Editing a nanobody against C. elegans eIF2B alpha

The starting design is a 126-residue nanobody with no reliable predicted position on its target, the alpha subunit of translation initiation factor eIF2B from Caenorhabditis elegans. Every structure and binding outcome here is computed, and none comes from an assay.

Target sequence: MVQESIISSFRGKLENDPSKSTSLATVETLLEVLDRSRATTVAEFQNELNQVVAALEKTDYSSTSIRSAADLFTRFTSLAPAALLDQEDFSQVLDLYRQRARSFIKNVRGSRAKISKCARLFFTHHMNILTHSYSKVVLETILDAHKSGYHLHVWVTESQPDASGKLVFEELKKNGVPTTLVLDSCVGYVMERIQAVLVGAEGVMETGGIINKIGTVNVCIIAKSRHVPVYVCAETIKFVREFPLNQADIPQEFKYRTSVIERNNLELEHPDVDYTAPEFLTLIITDVGAMKPEAVGEELIKMYI

Starting nanobody: QVQLQESGGGLVQAGGSLRLSCTTSGRTFSSYAFSWFRQAPGEEREFVGAISWSGGSTDYADSVKGRFTISRDNAKNTFYLQMNSLKTEDTAVYYCAADTRYYVGEFLDSTEYDYWGQGTQVTVSS

This is the structural model for those sequences.
């Protein structure tokens, strides 16, 4: 079976960096497996990866995110290389896989910069932006625009119950960004002053909807009612093959963070996330470009084919 | 799935004008970006220009900038290339292509496009 050290390494990546996605931690862990691999055939290597993925899926982290990221890693690193089947020594094939894997992870790590650059196309000077919850990519996008000379005013919800919006507020103030911290219940109160809503996503569904921190759907509904555009900043590694139609359809692994939340109190309805349908979103700004929510399904096909 | 069909090619004298059309069939894909590429005999496929689904952003190859104009009519599912001040080096088969991205920084790369038309011949005589 999979060694305990690999699972510990995966948990460590997520525990040591609270802003690291499960998806990124998964592909970084699979690179470690690839680096250590002494497989002599493609089939042997694929079996090694499959065993690790199965073990990771049994942790209390999102199995959907783990599977989706693993499928992308495998597809990108193990392209069907008919021209490369002539290798006499499989170690040369593994070295090619390692090169491709490092390039893939570099691109994934660089995704936030690509998103920030793309998002600049939608900013105007002296723009009031509303954001909800903590998203590293949203924070980087705002800071990039600020450093590029946009005079933004950022309205940050507190994002109760974990108060992660307070962290965003403090980081923006530290960097000299004009920022106002507001109650989650004040979104309707302030929305008429907002030119755009900018949020992250914990998952982007095949239908183009998103799963994100609880309160996100409220922000997006209010924004739509006031004709304020909602831009979602999300790396394509967060795209998943799920089709929720309502809040009850949210996959359980998204709904309750297993590392910190008691699962037995589900009757109290304290979910960590909600679902926002694509009709409430304007654009998904990704590392491969901005797209309308209805285009996500097509992009997923490209990623898995 | 989108299917693309070019039309409007033909023979034209240098200095003349021609308008190419690219019509989509099946369902309307308002989320697609469209581009024109061209390929002269014995040469690689060359980017001509691109337009976002809304028409709000366009990009052109340096060799055609100022002479060619791209537009779209989403109500008719049609994407246009207006070619003015044509030169003999503009002679090529012109292809329309579609991609799911609204904005991409890599419009120039033909591998970024999943859907292609059959092509229409443009011949510019001296």
């Amino acid at each position: 079976m999979v060694q305990e050290s690999i699972i510990s390494s995966f948990r460590g990546k997520l525990e040591n960096d609270p802003s690291k996605s499960t998806s990124l931690a998964t592909v970084e862990t699979l690179l470690e497996v690839l680096d250590r691999s002494r497989a002599t055939t493609v089939a042997e290597f694929q079996n090694e990866l499959n065993q690790v993925v199965a073990a990771l899926e049994k942790t209390d982290y999102s199995s959907t995110s783990i599977r989706s990221a693993a499928d992308l890693f495998t597809r990108f690193t193990s392209l069907a290389p008919a021209a490369l089947l002539d290798q006499e020594d499989f170690s040369q094939v593994l070295d090619l896989y390692r090169q491709r894997a490092r390039s893939f992870i570099k691109n994934v790590r660089g995704s936030r910069a690509k998103i920030s650059k793309c998002a600049r196309l939608f900013f105007t000077h002296h723009m009031n932006i509303l954001t909800h919850s903590y998203s590293k990519v949203v924070l980087e996008t705002i800071l990039d625009a600020h450093k590029s000379g946009y005079h933004l005013h950022v309205w940050v919800t507190e994002s109760q119950p974990d108060a992660s919006g307070k962290l965003v507020f403090e980081e923006l103030k530290k960097n000299g960004v004009p920022t106002t911290l507001v109650l989650d219940s004040c979104v309707g109160y302030v929305m008429e002053r907002i030119q755009a809503v900018l949020v992250g996503a914990e998952g982007v569904m095949e239908t183009g909807g998103i799963i994100n921190k609880i309160g996100t759907v409220n922000v997006c509904i209010i924004a739509k009612s006031r004709h304020v555009p909602v831009y979602v900043c999300a790396e394509t590694i967060k795209f998943v093959r799920e089709f929720p139609l309502n809040q009850a359809d949210i996959p359980q692994e998204f709904k309750y963070r297993t590392s910190v939340i008691e699962r037995n109190n589900l009757e109290l309805e304290h979910p960590d996330v909600d679902y926002t349908a694509p009709e409430f979103l304007t654009l998904i700004i990704t590392d491969v470009g901005a797209m309308k929510p209805e285009a996500v399904g097509e992009e997923l096909i490209k990623m898995y084919i | 799935q989108v299917q693309l069909q070019e039309s409007g090619g033909g023979l034209v004298q240098a200095g003349g004008s021609l308008r190419l059309s690219c019509t989509t069939s099946g369902r309307t894909f308002s989320s697609y970006a469209f581009s024109w590429f061209r390929q002269a005999p014995g040469e690689e496929r060359e980017f001509v220009g691109a337009i976002s689904w809304s028409g709000g952003s366009t990009d052109y190859a340096d060799s055609v900038k100022g002479r060619f104009t791209i537009s779209r009519d989403n109500a008719k599912n049609t994407f246009y290339l207006q070619m003015n001040s044509l030169k003999t080096e503009d002679t090529a088969v012109y292809y329309c292509a579609a991609d799911t991205r609204y904005y991409v920084g890599e419009f120039l790369d033909s591998t970024e496009y999943d859907y292609w038309g059959q092509g229409t011949q443009v011949t510019v005589s001296s």

Residues are numbered sequentially along each chain, not by an antibody scheme. All edits are in the nanobody, and each variant is made from and compared with the baseline, the best design so far.

What does Phe107→Trp do in the CDR3 loop? Without a settled pose, Phe107 has no contacts to describe.

Prediction: The variant is equally poor by the score. The larger ring leaves the pose uncertain, and the baseline stays.

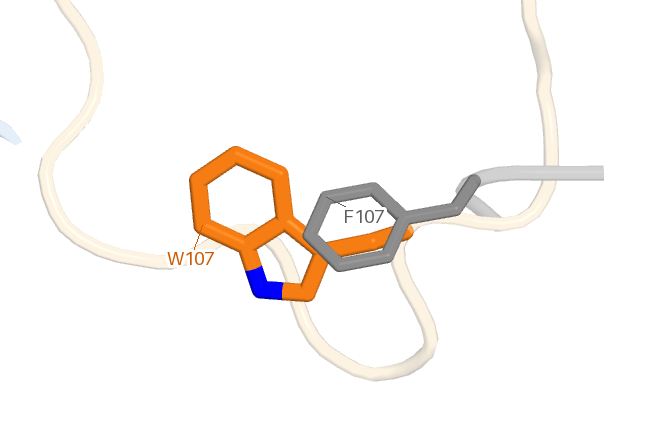
Phe107→Trp, with the old side chain gray and the new one orange; target residues, blue in close-ups, are too distant to be drawn. In every panel, a dashed line is a polar contact in that particular model; a bond that most other predictions lack is treated as absent in the text.

What about Tyr102→Ile, Tyr103→Ile and Tyr115→His, at three CDR3 positions with no established contacts?

Prediction: Predicted binding is unchanged. The nanobody still has no definite placement, and the edits are dropped.

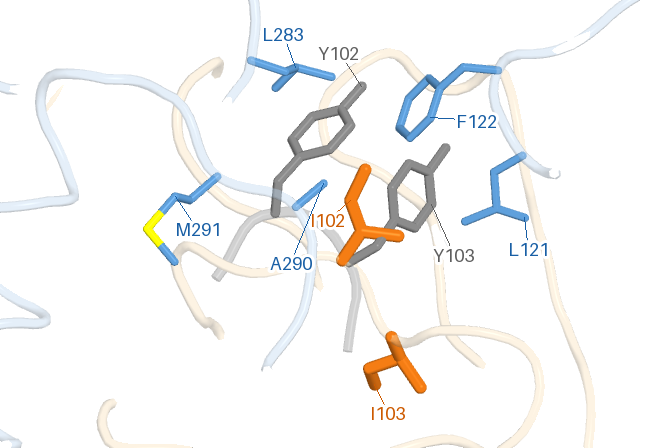
Tyr102→Ile and Tyr103→Ile, with target Leu121, Phe122, Leu283, Ala290 and Met291.

How does Val104→Ser fare alongside Phe107→Trp? Neither old residue has a dependable partner on the target.

Prediction: This pair is no better by the score. The pose remains unresolved, and the starting design remains the baseline.

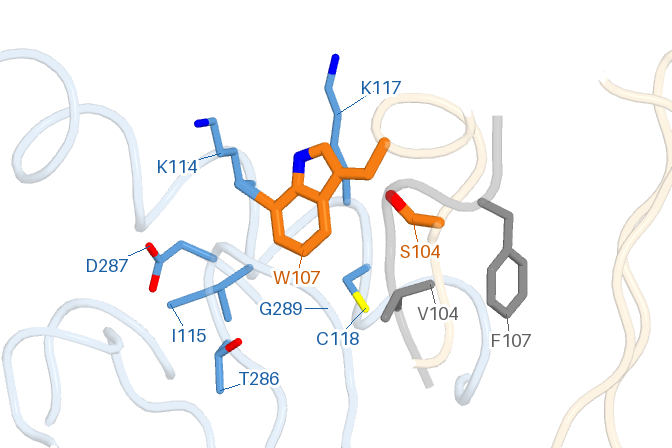
Phe107→Trp and Val104→Ser, with the old binder overlaid on the new pose near target Lys114, Lys117, Cys118 and Asp287.

What follows from Tyr102→Phe alone, which removes a hydroxyl from a residue with no defined contacts?

Prediction: Predicted binding is greatly improved, and this variant becomes the baseline. A pose emerges in which Phe102 rests against target Leu121 and Phe122, while its backbone hydrogen-bonds to that of target Ala290. The less polar ring may help this version of the loop settle on the hydrophobic patch.

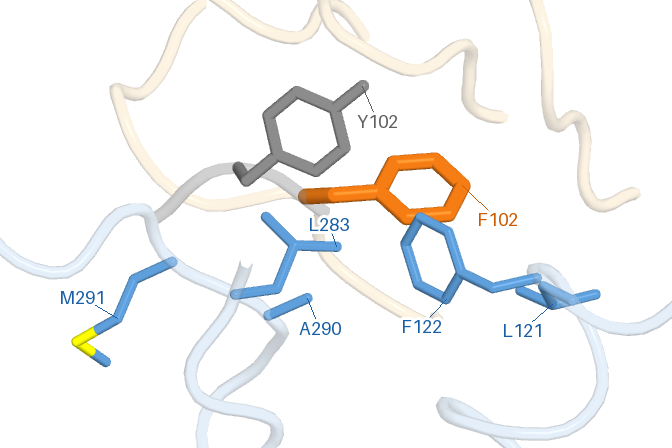
Tyr102→Phe, with target Leu121, Phe122, Leu283, Ala290 and Met291.

What happens with Thr58→Ile, Phe102→Tyr and Val104→Ser? Thr58, in CDR2, grazes target Leu121, Phe102 sits as just described, and Val104 lies against target Cys118 and Leu121.

Prediction: The combination is predicted to destabilize the complex greatly and is discarded. No reliable pose remains. Adding two hydroxyls at a hydrophobic patch is a plausible cause, though the three edits cannot be separated.

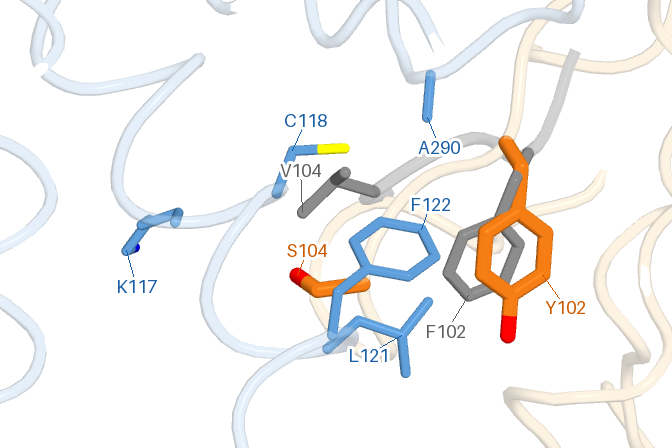
Phe102→Tyr and Val104→Ser, with target Lys117, Cys118, Leu121, Phe122 and Ala290.

And if Phe102→Tyr comes with Tyr103→Phe and Val104→Pro? Tyr103 only brushes target Val288, while its two neighbors cover the patch around target Leu121.

Prediction: This variant is superior by the score, and all three edits carry forward. Tyr102 keeps the packing and backbone bond, Phe103 lightly touches target Leu121 and Val288, and Pro104 takes over valine's contacts. The nanobody's Asp114 also no longer sits near the like-charged target Glu298. Proline may stiffen the loop while keeping it nonpolar, but its share of the gain is not isolated.

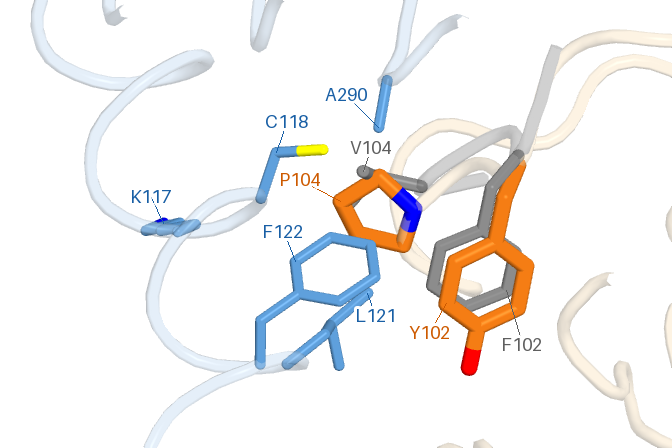
Phe102→Tyr and Val104→Pro, with target Lys117, Cys118, Leu121, Phe122 and Ala290.

What do Thr100→Tyr, Phe103→Tyr and Pro104→Ser do together? Thr100, also in CDR3, skims target Ala290, Met291 and Ala295, Phe103 makes only light contact, and Pro104 leans on target Cys118 and Leu121.

Prediction: They are expected to reduce affinity, so the baseline holds. Tyr100 lies along target Met291, Ala295, Glu298, Glu299 and Lys302, hydrogen-bonding to Glu299. Tyr103 meets target Gly289, and the nanobody's Arg101 meets target Val288. Ser104 keeps Leu121 but loses Cys118. The added contacts may not compensate for a more flexible, more polar loop.

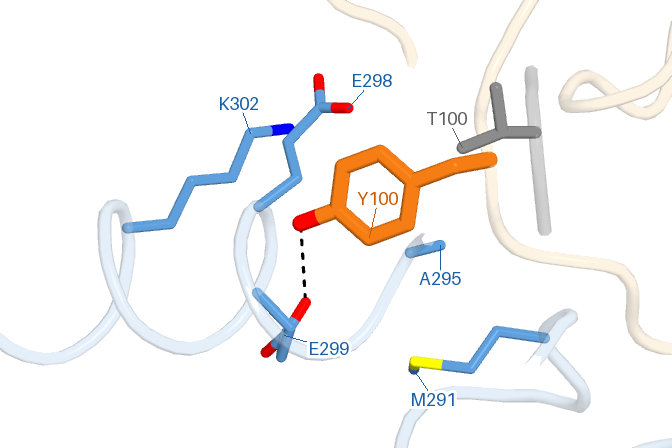
Thr100→Tyr, with target Met291, Ala295, Glu298, Glu299 and Lys302.

What if Ser57→Tyr accompanies Phe103→Tyr and Pro104→Ser instead? Ser57, in CDR2, hydrogen-bonds to the backbone of target Leu121, a residue the other two also touch.

Prediction: Predicted binding is sharply reduced, and the variant is set aside. It has no trustworthy pose. A bulky tyrosine may be unable to reproduce serine's short-reach bond, compounding the CDR3 changes.

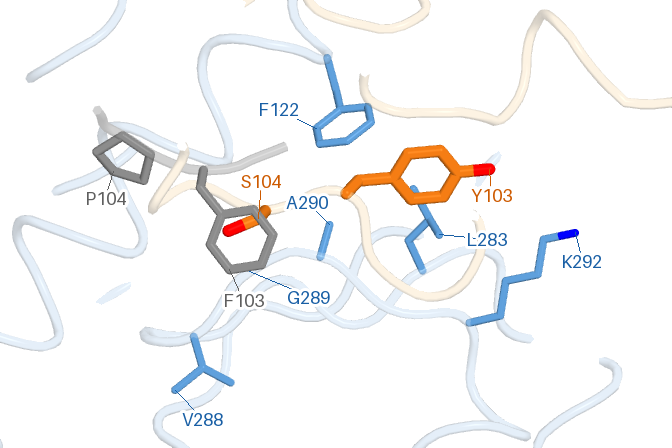
Phe103→Tyr and Pro104→Ser, with the old binder overlaid on the new pose near target Phe122, Leu283, Val288 and Lys292.

How does Gly56→Asp combine with Phe103→Tyr and Pro104→Ser? Unlike the pair beside target Leu121, Gly56 in CDR2 has no persistent target contact.

Prediction: The result is far inferior by the score and is not kept. The pose again becomes uncertain, which casts suspicion on the recurring CDR3 pair without revealing the aspartate's effect.

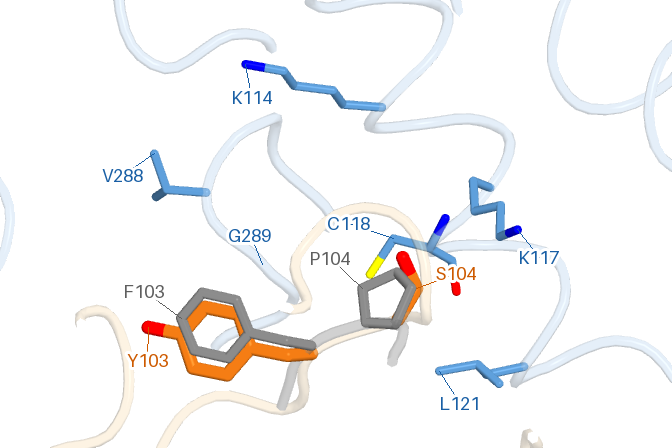
Pro104→Ser and Phe103→Tyr, with target Lys114, Lys117, Cys118, Leu121, Val288 and Gly289.

What about Tyr102→Phe with Phe103→Tyr and Pro104→Ser? Between them, the old residues touch target Cys118, Leu121, Phe122, Val288 and Ala290.

Prediction: These edits are predicted to destabilize the complex, and the baseline stands. A pose survives, with Phe102 retaining its position's contacts and Tyr103 reaching target Cys118, but Ser104 makes no lasting contact. Losing proline's nonpolar packing is a likely cost.

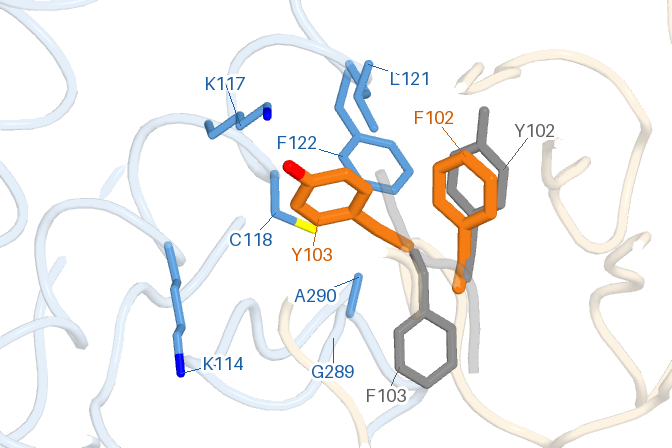
Tyr102→Phe and Phe103→Tyr, with target residues including Cys118, Leu121, Phe122 and Ala290.

What comes of Phe103→Tyr with Pro104→Thr? Phe103 brushes target Leu121 and Val288, and Pro104 sits against target Cys118 and Leu121.

Prediction: The pair is expected to reduce affinity greatly and is dropped. No clear placement remains. Threonine is branched like valine but carries a hydroxyl, so added polarity and lost rigidity could both contribute.

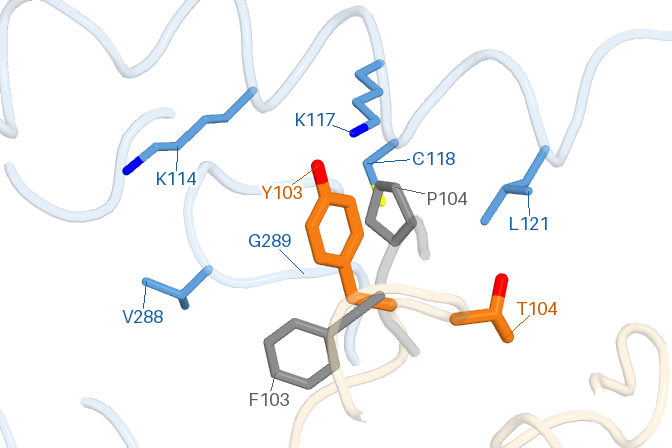
Phe103→Tyr and Pro104→Thr, with target Lys114, Lys117, Cys118, Leu121, Val288 and Gly289.

What is the effect of Phe34→Met in CDR1 with Gly56→Asp in CDR2? Neither old residue consistently touches the target.

Prediction: Predicted binding is improved, and both edits join the baseline. Neither new side chain makes steady contact, although the nanobody's Arg101 gains packing against target Val288. The contacts do not clearly explain the gain, which may come indirectly through loop shape.

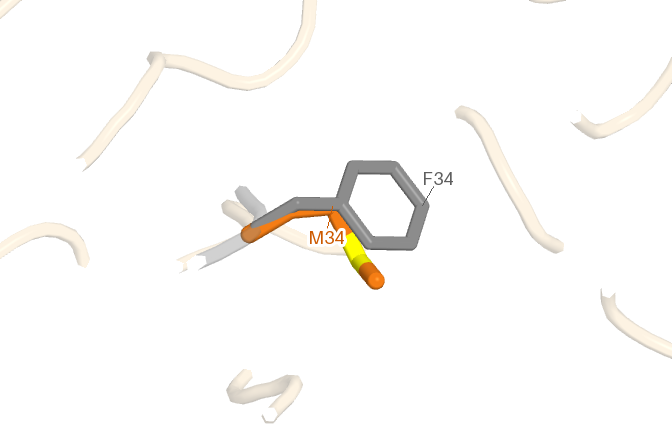
Phe34→Met, with no target residue near enough to be drawn.

What does Tyr102→Phe do on this baseline? Tyr102 lies against target Leu121 and Phe122 and shares a backbone hydrogen bond with target Ala290.

Prediction: Predicted binding is essentially unchanged, so tyrosine stays. Phe102 makes the same contacts. Elsewhere, the nanobody's Ser30 and Ser57 lose their hydrogen bonds to target Lys292 and Leu121, and its Trp53 loses contact with target Phe122, at no evident cost. The hydroxyl seems to matter little once other residues support the pose.

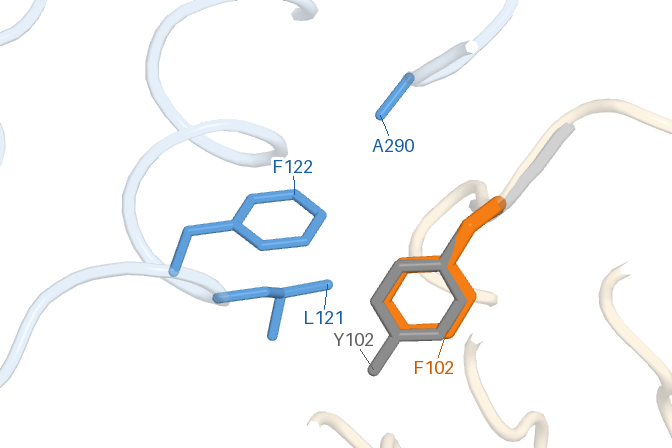
Tyr102→Phe, with target Leu121, Phe122 and Ala290.

How does Phe107→Trp fare now that Phe107 rests against target Lys114?

Prediction: It is inferior by the score, and phenylalanine is retained. Trp107 keeps Lys114 and adds target Asp287 and Val288. The nanobody's Arg27 gains a salt bridge to target Glu298, and its Thr100 packs against target Ala295. However, its Ser57 and Asp59 lose their packing on target Phe122 and Leu121, its Arg101 loses a hydrogen bond to the Val288 backbone, and its Asp114 approaches the like-charged target Glu299. The larger ring appears to shift the interface at the expense of more useful contacts.

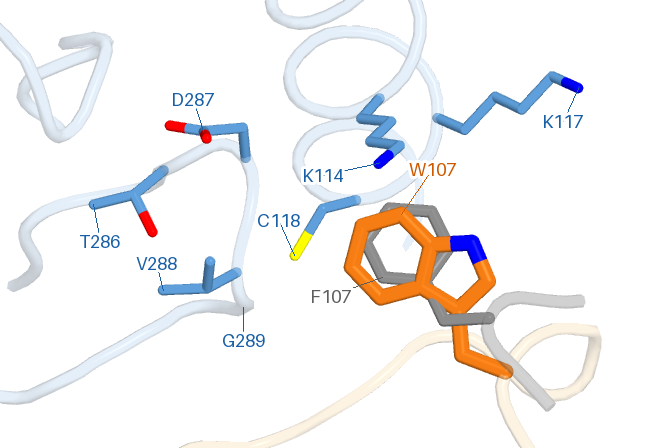
Phe107→Trp, with target residues including Lys114, Asp287 and Val288.

What happens with Thr100→Ile and Arg101→Phe? Thr100 grazes target Ala290, Met291, Ala295 and Glu299. Arg101 lies along target Val288, Met291 and Glu299, hydrogen-bonding to the Val288 backbone and forming a salt bridge with Glu299.

Prediction: The edits are predicted to destabilize the complex severely and are rejected. The nanobody loses its defined pose. Phenylalanine can replace neither of arginine's polar interactions, which is the likeliest explanation, though Ile100 may contribute.

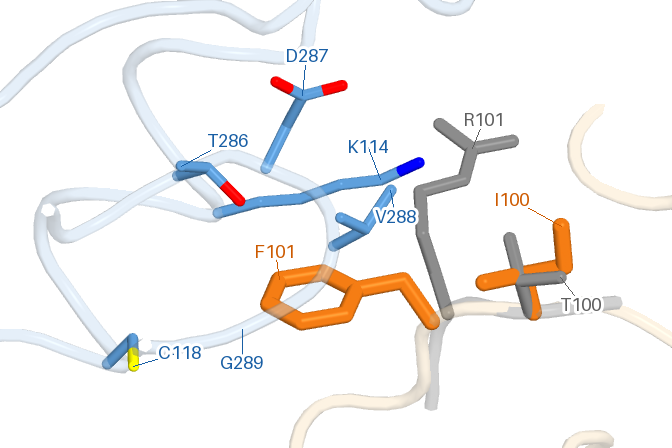
Arg101→Phe and Thr100→Ile, with the old binder overlaid on the new pose near target Lys114, Cys118, Asp287 and Val288.

The best design overall carries Phe34→Met, Gly56→Asp, Tyr103→Phe and Val104→Pro. It is far superior to the start by the score, and its interface is predicted with moderate confidence.

Final nanobody: QVQLQESGGGLVQAGGSLRLSCTTSGRTFSSYAMSWFRQAPGEEREFVGAISWSGDSTDYADSVKGRFTISRDNAKNTFYLQMNSLKTEDTAVYYCAADTRYFPGEFLDSTEYDYWGQGTQVTVSS

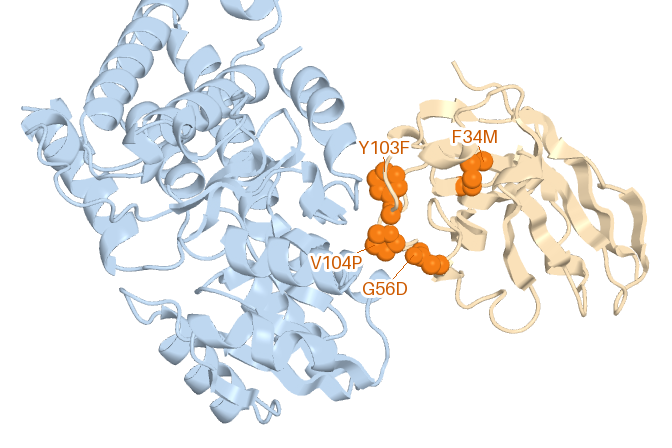
The whole final complex, with the target pale blue, the binder pale orange and the side chains that differ from the start as orange spheres.

Against this target, the predictions favor a CDR3 that covers the hydrophobic patch of target Cys118, Leu121 and Phe122 while hydrogen-bonding to the target backbone at Val288 and Ala290. On the nanobody, that means arginine at 101 to pair with target Glu299, tyrosine or phenylalanine at 102 depending on the surrounding residues, the nonpolar pair Phe103 and Pro104, and phenylalanine at 107. In CDR2, Trp53 supplies broad aromatic packing, the small Ser57 bonds to the backbone of target Leu121, and Asp59 rests against that same residue. Met34 and Asp56 are favored as a pair despite making no steady contact.

The predictions disfavor hydroxyl-bearing residues at 103 and 104 together, a larger ring at 107, and hydrophobic replacement of Thr100 and Arg101 together. Extra contacts alone do not ensure better predicted binding, particularly when they come at the expense of the patch around target Leu121.